# Designing a minibinder for a ketosteroid isomerase-related protein

The target is a ketosteroid isomerase-related protein from Actinomycetes, and the sequence may cover just one domain. Its binding site consists mostly of loops, bordered by helix and strand residues.

Target: MIRTSAATVHTYLTIVGTPGSDEDDLRGVLAPDVVYIEHPSPMSPHGRTHGREEMVAGFLAGKDLLKDQHVEVLQLVVDGDRVAAQSTWTGVVVHDVGALRAGTRLTAHMAGFFTVRDGLVTRHETYDCYEPFPLAPPRAS

Starting binder, 85 residues: MALERALRLVERAKRDARNIHRYARRIVSLAENFSEEEADELARRMVESGLSSFFFFNIYNLIRERGLEDSAFGRAYDRYMRASR

The predicted pose of the binder on its target:
């Protein structure tokens, strides 16, 4: 039985904060030809468009660089294979990532637009509105 | 040559997410004096390599931190990142 578009998107959005989740959980909700469109935000200043393998790489990098990740899905609006989602994401930086210091709490308010086919996400376009966070000042040398 | 070393570091960053900040730092250090041709090739290869947004966040901030926005690499990086959008 194929899961609904809403269930697919809810699972996809919450995987990153699900204890014990892994790469196979993520791959299980992504179409092979998925397109991820990331509009500019403080954590991705240029934005990016990329595919399944880049999404998996980001998920794995997040496992190494963040703790206490949590996604709260606030609202899903569904029209057939199309889903719009309002959600929040939080996470805590565990290692310095350049000017982004360990211990920094990150919060993003996300508007996501999805296309789902056969219980798999084929498109995720996101507008991530980050709450302010500090960046360390430039260091000499 | 320095371009080849930078490209090898891009490949290492793909396989070792824990150390992307170290690889980004080394890449930018090598690239700060690249010719237009070298900068273009590195930037293109970086964007095509499937690295996470954490990697590119590091590159972006290092370019700003070191005042490299107007270097050959800074301009090429901005151009390819905007095109990848």
């Amino acid at each position: 039985m194929i899961r609904t578009s809403a269930a697919t998107v809810h699972t996809y959005l919450t995987i990153v904060g699900t204890p014990g989740s892994d790469e196979d959980d993520l791959r299980g909700v992504l179409a092979p030809d998925v397109v991820y469109i990331e509009h500019p935000s403080p954590m991705s200043p240029h934005g990016r468009t990329h595919g399944r393998e880049e999404m998996v790489a980001g998920f794995l990098a997040g496992k190494d660089l963040l703790k206490d990740q949590h996604v709260e899905v606030l609202q899903l609006v569904v029209d057939g294979d199309r889903v719009a989602a309002q959600s929040t994401w939080t996470g805590v930086v565990v290692h310095d990532v350049g000017a982004l210091r360990a211990g920094t709490r990150l919060t993003a308010h996300m508007a996501g637009f999805f296309t789902v086919r056969d219980g798999l996400v084929t498109r995720h376009e996101t507008y991530d509105c980050y709450e302010p966070f500090p960046l360390a000042p430039p260091r000499a040398s | 040559m320095a371009l080849e070393r930078a490209l090898r570091l891009v490949e290492r960053a793909k396989r070792d997410a824990r150390n992307i900040h170290r690889y980004a730092r080394r890449i930018v250090s090598l690239a700060e004096n690249f010719s237009e041709e070298e900068a273009d090739e590195l930037a293109r290869r970086m964007v095509e390599s499937g690295l996470s947004s954490f990697f590119f966040f590091n590159i972006y901030n290092l370019i700003r931190e070191r005042g490299l926005e107007d270097s050959a690499f800074g301009r090429a990086y901005d151009r390819y990142m905007r095109a990848s959008r």

All structures and binding outcomes here are computed, with no experimental measurements. Each mutant is built from and compared with the reference, the best design up to that point. Changes always refer to the binder.

## A17M, S53N, F56R and R85Y

What follows from changing loop positions 17 and 85 together with positions 53 and 56 in helix 4?

Predicted binding is improved, and this mutant becomes the reference. Where arginine met only target P40, Y85 lies against H39, P40, H46, G47 and R48 and hydrogen-bonds to H39. M17 reaches target A61, D64 and L65, while N53 keeps the hydrogen bond to target E38 and adds one to R48. Together these gains probably outweigh placing R56 beside the positively charged target R48.

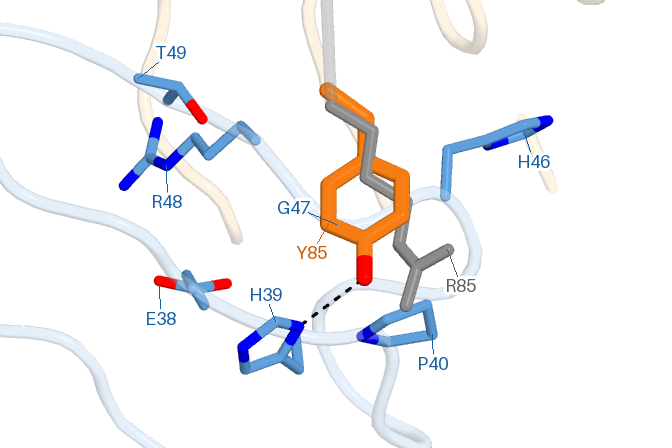
R85Y near target H39, P40 and H46, with the old side chain gray, the new one orange and target residues blue. Only one of the repeated predictions is pictured each time, with dashes for its possible hydrogen bonds; the discussion ignores those that don't recur across predictions.

## R25A, N53Q, F54N and F57H

How does the binder respond to alanine in helix 2 and three polar replacements in helix 4?

Computed binding goes down sharply, and the mutant cannot be placed reliably. In the reference, F54 and F57 cover a hydrophobic patch that includes target M43 and L100, which polar side chains probably suit poorly. The hydrogen bonds from R25 to target S141 and from N53 to target E38 and R48 may also be at stake.

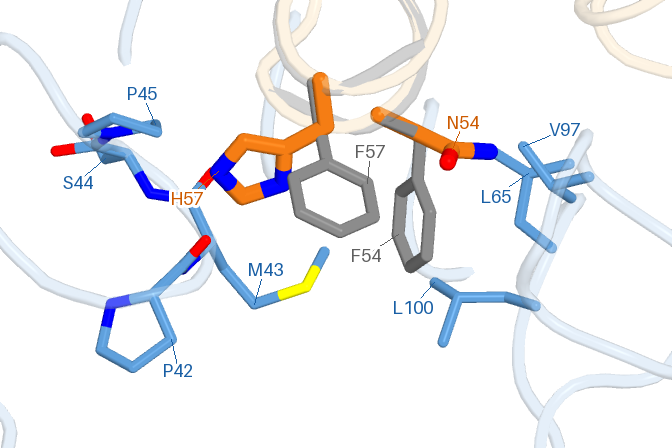
F54N and F57H laid onto the reference pose, near target M43, L65 and L100.

## E65Q and Y85R

What if a helix 4 glutamate becomes neutral and the last residue returns to arginine?

Predicted affinity decreases greatly. Q65 keeps its predecessor's contact with target P138. R85 touches target P40 and G47 and makes a backbone hydrogen bond to T49, but gives up H39, H46 and R48. Losing the broad tyrosine ring is the likelier cause, although binder H21 also separates from target G98.

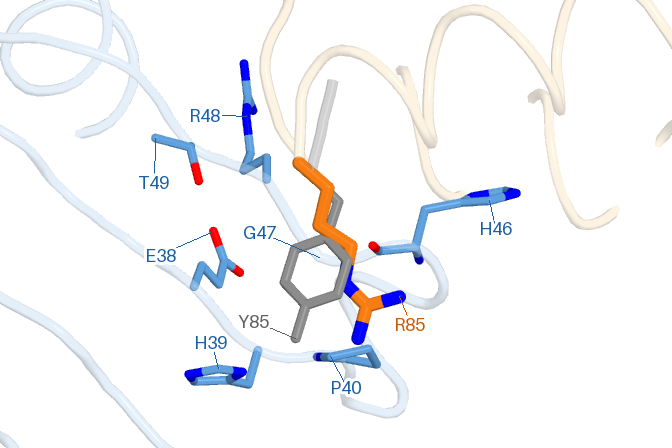
Y85R near target H39, H46 and R48.

## M17R, R25I, N58S and M81K

How do two new positive charges fare alongside changes in helices 2 and 4?

Predicted binding is reduced. R17 forms a salt bridge with target D64 and reaches L60, but leaves L65. I25 cannot reproduce arginine's hydrogen bond to the backbone of target S141, and the shorter S58 only grazes target V97. K81 stays against target H46. The new salt bridge seemingly fails to repay the losses.

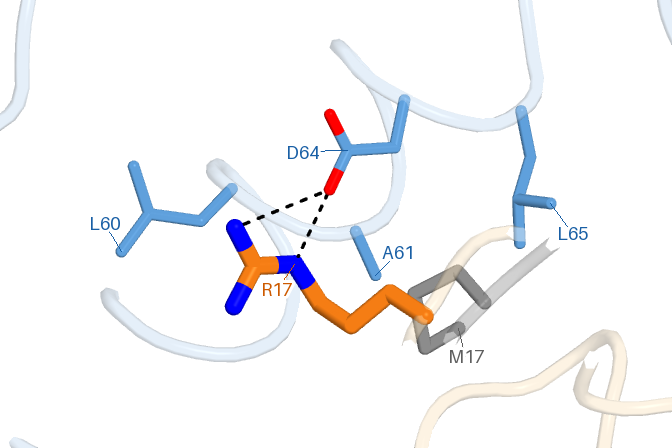
M17R near target L60, A61, D64 and L65.

## Y60L and E65A

What happens with two smaller, nonpolar side chains in helix 4?

Computed binding goes down. Y60 spans target P45 and H46, whereas leucine reaches only P45. Alanine retains little of glutamate's contact with target P138, and binder H21 loses target G98. Reduced surface coverage is a plausible explanation, with either change potentially responsible.

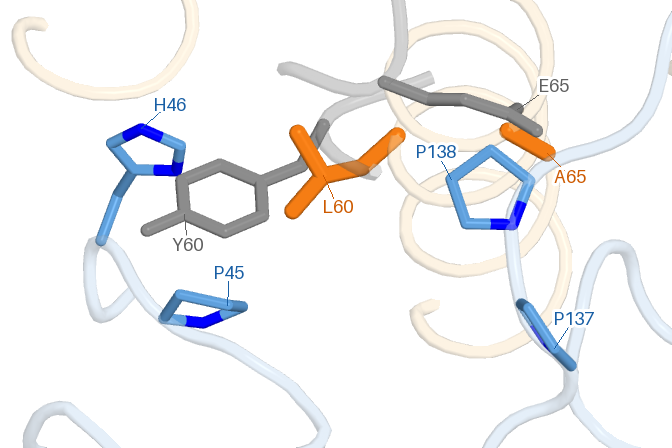
Y60L and E65A near target P45, H46 and P138.

## L51A, N58E and Y85R

How does the terminal arginine fare with a trimmed loop residue and a new acid in helix 4?

Predicted affinity decreases. A51 gains a backbone hydrogen bond to target R48, and E58 keeps contact with target V97, though binder F54 loses it. R85 again abandons target H39, H46 and R48, strengthening the inference that this surface prefers tyrosine.

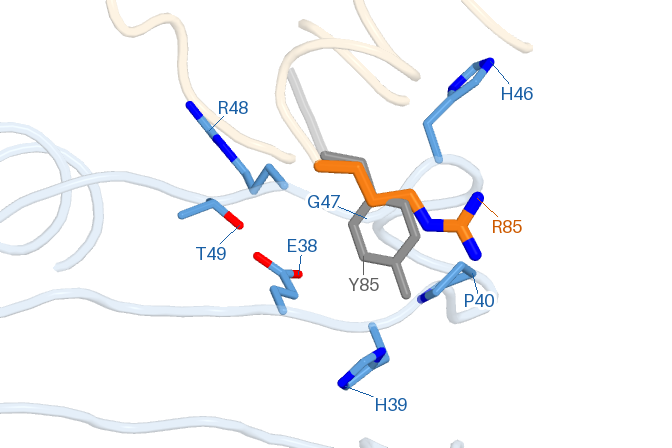
Y85R beside target H39, P40 and G47.

## I20Q, F54Y and R82M

What results from added polarity in helices 2 and 4, with methionine in helix 5?

Predicted binding is greatly reduced, with no dependable model of the complex. In the reference, I20 and F54 both rest against target L65 and V97, and R82 meets target H46. An amide and a hydroxyl may be costly to bury on that nonpolar surface, but no structure confirms this.

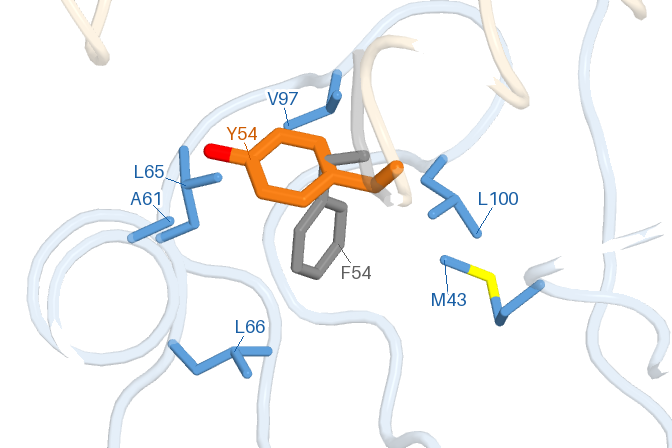
F54Y laid onto the reference pose, near target M43, L65 and V97.

## R56Y, N58E and R82D

What is the effect of making helices 4 and 5 more negative?

Computed binding goes up, and all three changes carry forward into a new reference. Y56 still lies against target R48 but removes the like-charge pairing, a plausible source of the gain. E58 remains at target V97, and D82 has only faint contact with target H46. The gain comes despite lost hydrogen bonds from H21 to target G98 and from N53 to target R48.

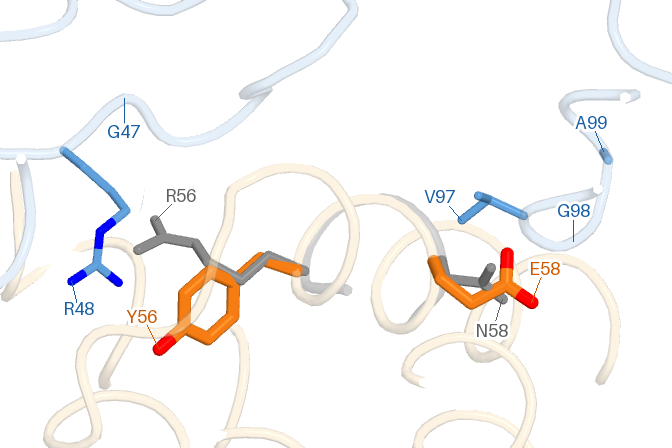
N58E and R56Y near target R48, V97 and G98.

## F54M, Y56Q, E65Y and S84A

What if helix 4 trades two rings for a new one farther along, and helix 5 loses a hydroxyl?

Predicted affinity decreases substantially. M54 retains target M43, L65 and V97 but misses L66, L100 and L106, suggesting that methionine fills the patch less well. Q56 withdraws from target R48, and position 84 loses its backbone hydrogen bond with target T49. New hydrogen bonds, including one from Y65 to the backbone of target P138, do not appear to compensate.

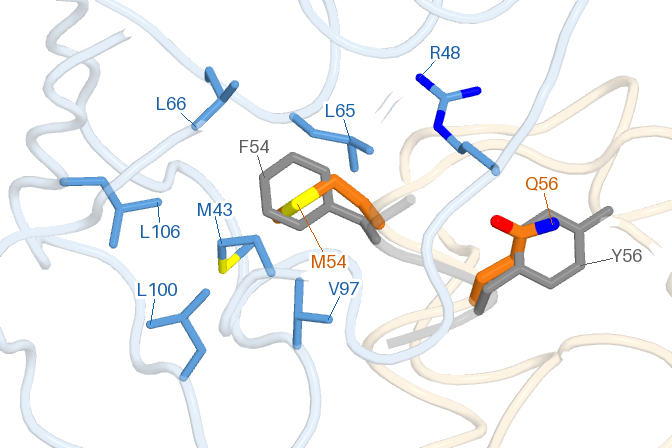
F54M and Y56Q near target M43, R48, L66 and L100.

## R18E, F54Y, F57Y and Y60W

How do three larger aromatics in helix 4 and a charge reversal in a loop affect the binder?

Computed binding goes down steeply, leaving the binder's position uncertain. R18 has little target contact in the reference, so suspicion falls on the rings. Hydroxyls at 54 and 57 may crowd the hydrophobic surface around target M43 and L100, and tryptophan may fit poorly at target P45 and H46.

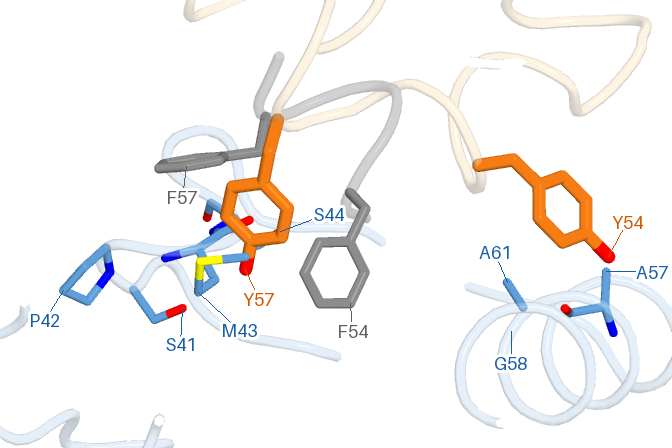
F54Y and F57Y laid onto the reference pose, near target P42, M43 and A61.

## F57A and Y60F

What comes of removing one ring and one hydroxyl from helix 4?

Predicted binding is strongly reduced. F60 preserves the contacts with target P45 and H46. A57, however, merely brushes target P42 and M43, leaving L100, F133 and L135 uncovered. This points to the missing ring as the main cost, though the two changes are not separated.

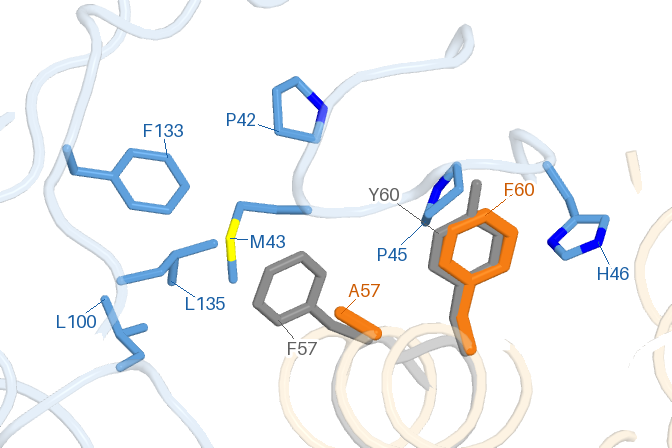
F57A and Y60F near target M43, P45, H46 and F133.

## M17E, E58H, D82E and Y85H

Where does a pair of glutamates combined with a pair of histidines lead?

Predicted affinity decreases by a wide margin. E17 keeps target A61 but loses D64, possibly through charge repulsion. H85 is aromatic, yet lacks tyrosine's contacts with target H39 and R48. H58 gains a hydrogen bond to the backbone of target G98, and E82 reaches target H46, but binder I20, F54 and F57 each lose hydrophobic contact.

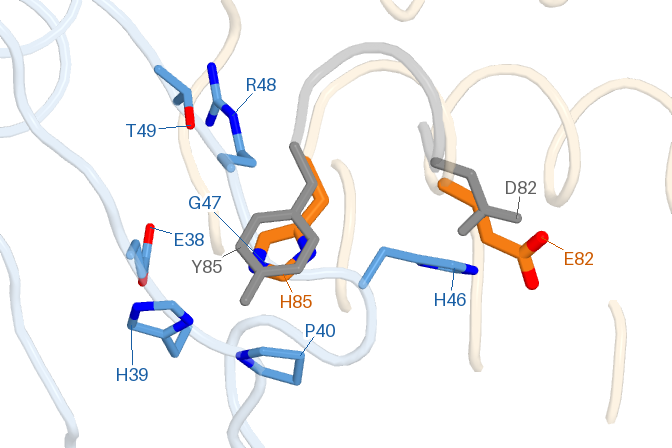
Y85H and D82E near target H39, H46 and R48.

## M17Y, S52V, F54L and Y77T

What happens when leucine enters helix 4 alongside two loop changes and one in helix 5?

Computed binding goes down markedly, and no trustworthy pose emerges. S52 and Y77 hardly meet the target in the reference, making positions 17 and 54 likelier causes. Tyrosine may be too bulky beside target A61 and D64, while leucine may lack the flat ring that the M43 patch seems to need.

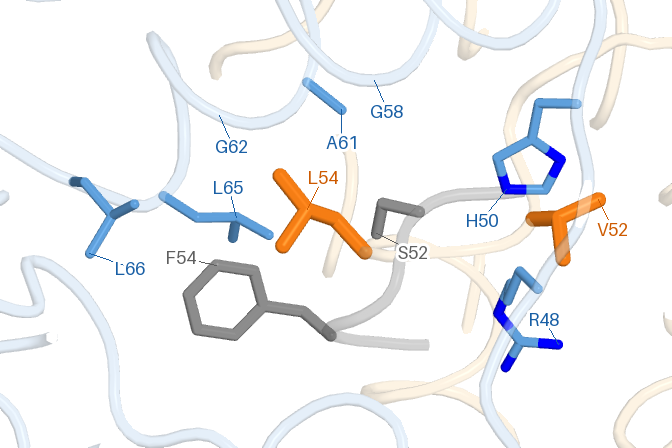
F54L and S52V laid onto the reference pose, near target A61, L65 and L66.

## M17S, R18E, Y60F and E65P

How do two polar loop replacements fare with phenylalanine and proline in helix 4?

Predicted binding is reduced. S17 hydrogen-bonds to target D64 but gives up A61, and E18 meets target H95. F60 and P65 keep their predecessors' partners. The contacts do not clearly explain the drop, although serine offers less nonpolar surface and proline can strain a helix.

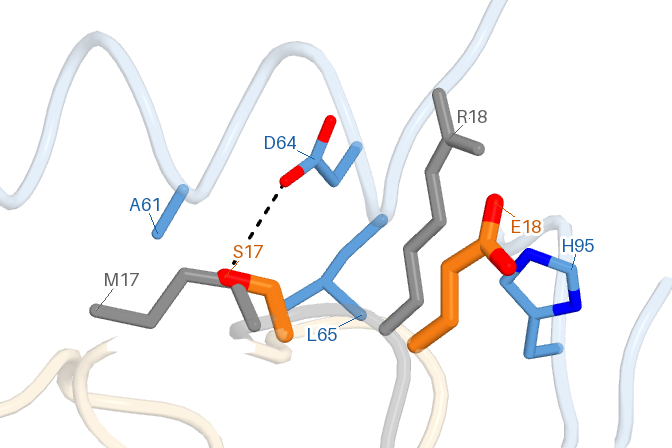
M17S and R18E near target A61, D64 and H95.

## V47M, Y56H, E58I and E65V

What if two helix 4 acids become branched hydrophobic residues, with further changes at 47 and 56?

Predicted affinity decreases considerably. H56 hydrogen-bonds to target R48 and I58 stays at target V97, but neither M47 nor V65 holds a lasting target contact. The whole binder shifts, taking F54 away from target M43. That displacement may account for the loss, though its trigger is unclear.

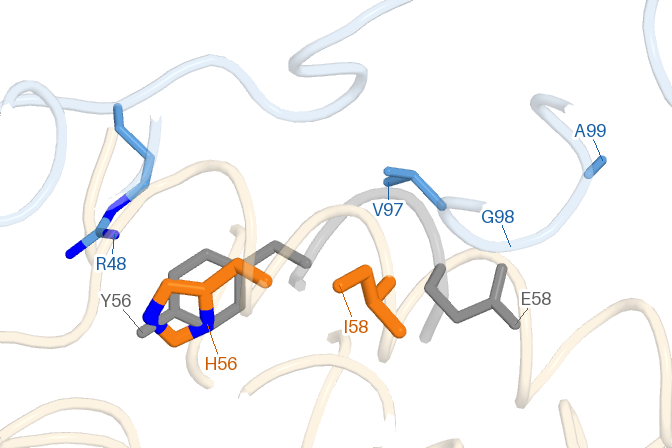
E58I and Y56H near target R48 and V97.

## H21E and E65Q

What is the result of adding an acid to helix 2 and removing one from helix 4?

Predicted binding is improved, making this mutant the reference. E21 keeps histidine's contact with target V97 and adds G98, including a hydrogen bond to its backbone. Binder E58 also engages target G98 and the backbone of A99, while Q65 stays at target P138. A better hold on the G98 loop may outweigh several contacts lost elsewhere. E65Q has now appeared in both a loss and a gain, so its own effect remains uncertain.

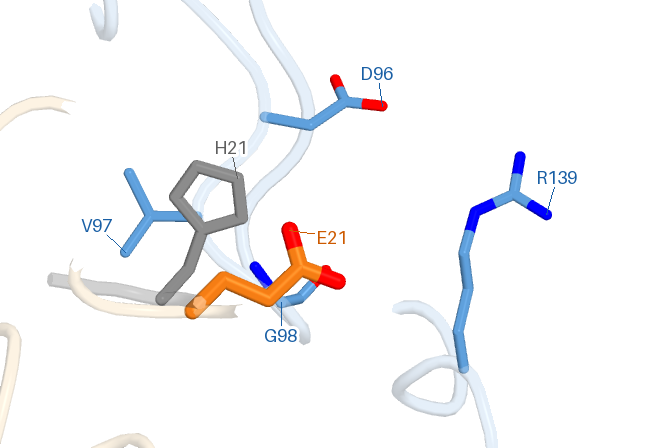
H21E near target D96, V97, G98 and R139.

## E21A, N53D, Q65Y and Y85S

How does the binder take to small residues at 21 and 85, with aspartate and tyrosine in helix 4?

Computed binding goes down. A21 loses the hydrogen bond to target G98, and D53 replaces a hydrogen bond to target E38 with a like-charge pairing. S85 keeps only target G47 from tyrosine's footprint, adding a backbone hydrogen bond to T49. Any of these could outweigh the new contact between Y65 and target P137.

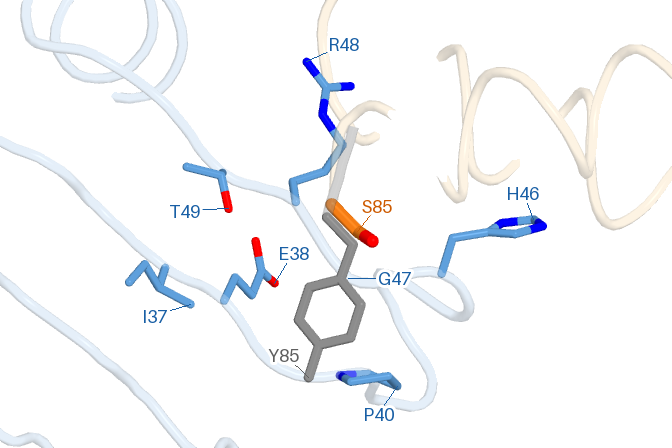
Y85S near target P40, H46, G47 and T49.

## M1S, M17L, N53K and N61Q

What follows from two loop changes combined with longer side chains at 53 and 61 in helix 4?

Predicted affinity increases, and all four changes are kept. K53 forms a salt bridge with target E38 and touches M43. L17 adds target L65 to A61 and D64, and Q61 makes firmer contact with target A99. Position 1 stays clear of the target. Charge pairing and closer packing probably share the credit.

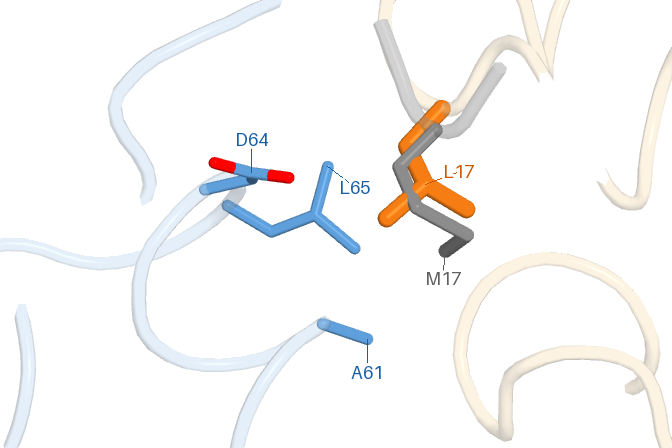
M17L near target A61, D64 and L65.

## The resulting design

This last mutant is the overall best, with a confidently modelled interface and predicted binding greatly improved over the start.

Final binder: SALERALRLVERAKRDLRNIERYARRIVSLAENFSEEEADELARRMVESGLSKFFYFEIYQLIRQRGLEDSAFGRAYDRYMDASY

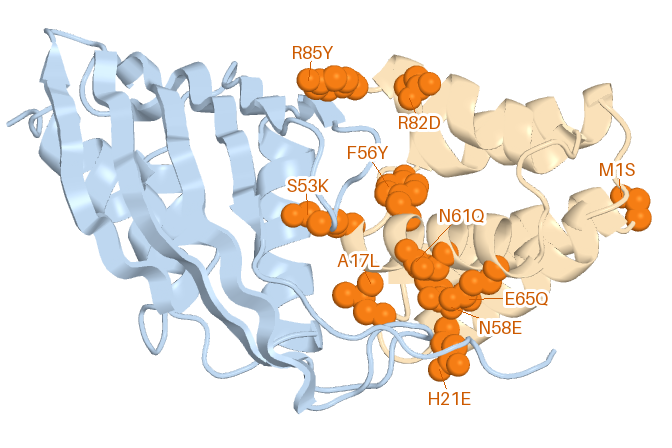
The final complex, with the target pale blue, the binder pale orange and side chains that differ from the start as orange spheres.

## What this target wants

Because changes come in groups, individual preferences are inferences. The predictions most consistently favor binder F54 and F57 on the hydrophobic surface around target M43 and L100, and Y85 across target H39, P40 and H46 to R48. They also favor Y60 at target P45 and H46. Every mutant that replaces one of these residues has lower predicted binding, even when the replacement is aromatic.

Around this core, the predictions favor leucine or methionine at binder position 17, I20 against target L65 and V97, and the neutral Y56 beside target R48. Binder K53 complements target E38. Binder E21 hydrogen-bonds to the backbone of target G98 and, in the final model, forms salt bridges with target R101 and R139 despite lying near D96.

The predictions argue against shrinking or adding polarity to the central rings, placing an acid beside target E38 or D64, and trading broad packing for an isolated hydrogen bond or salt bridge.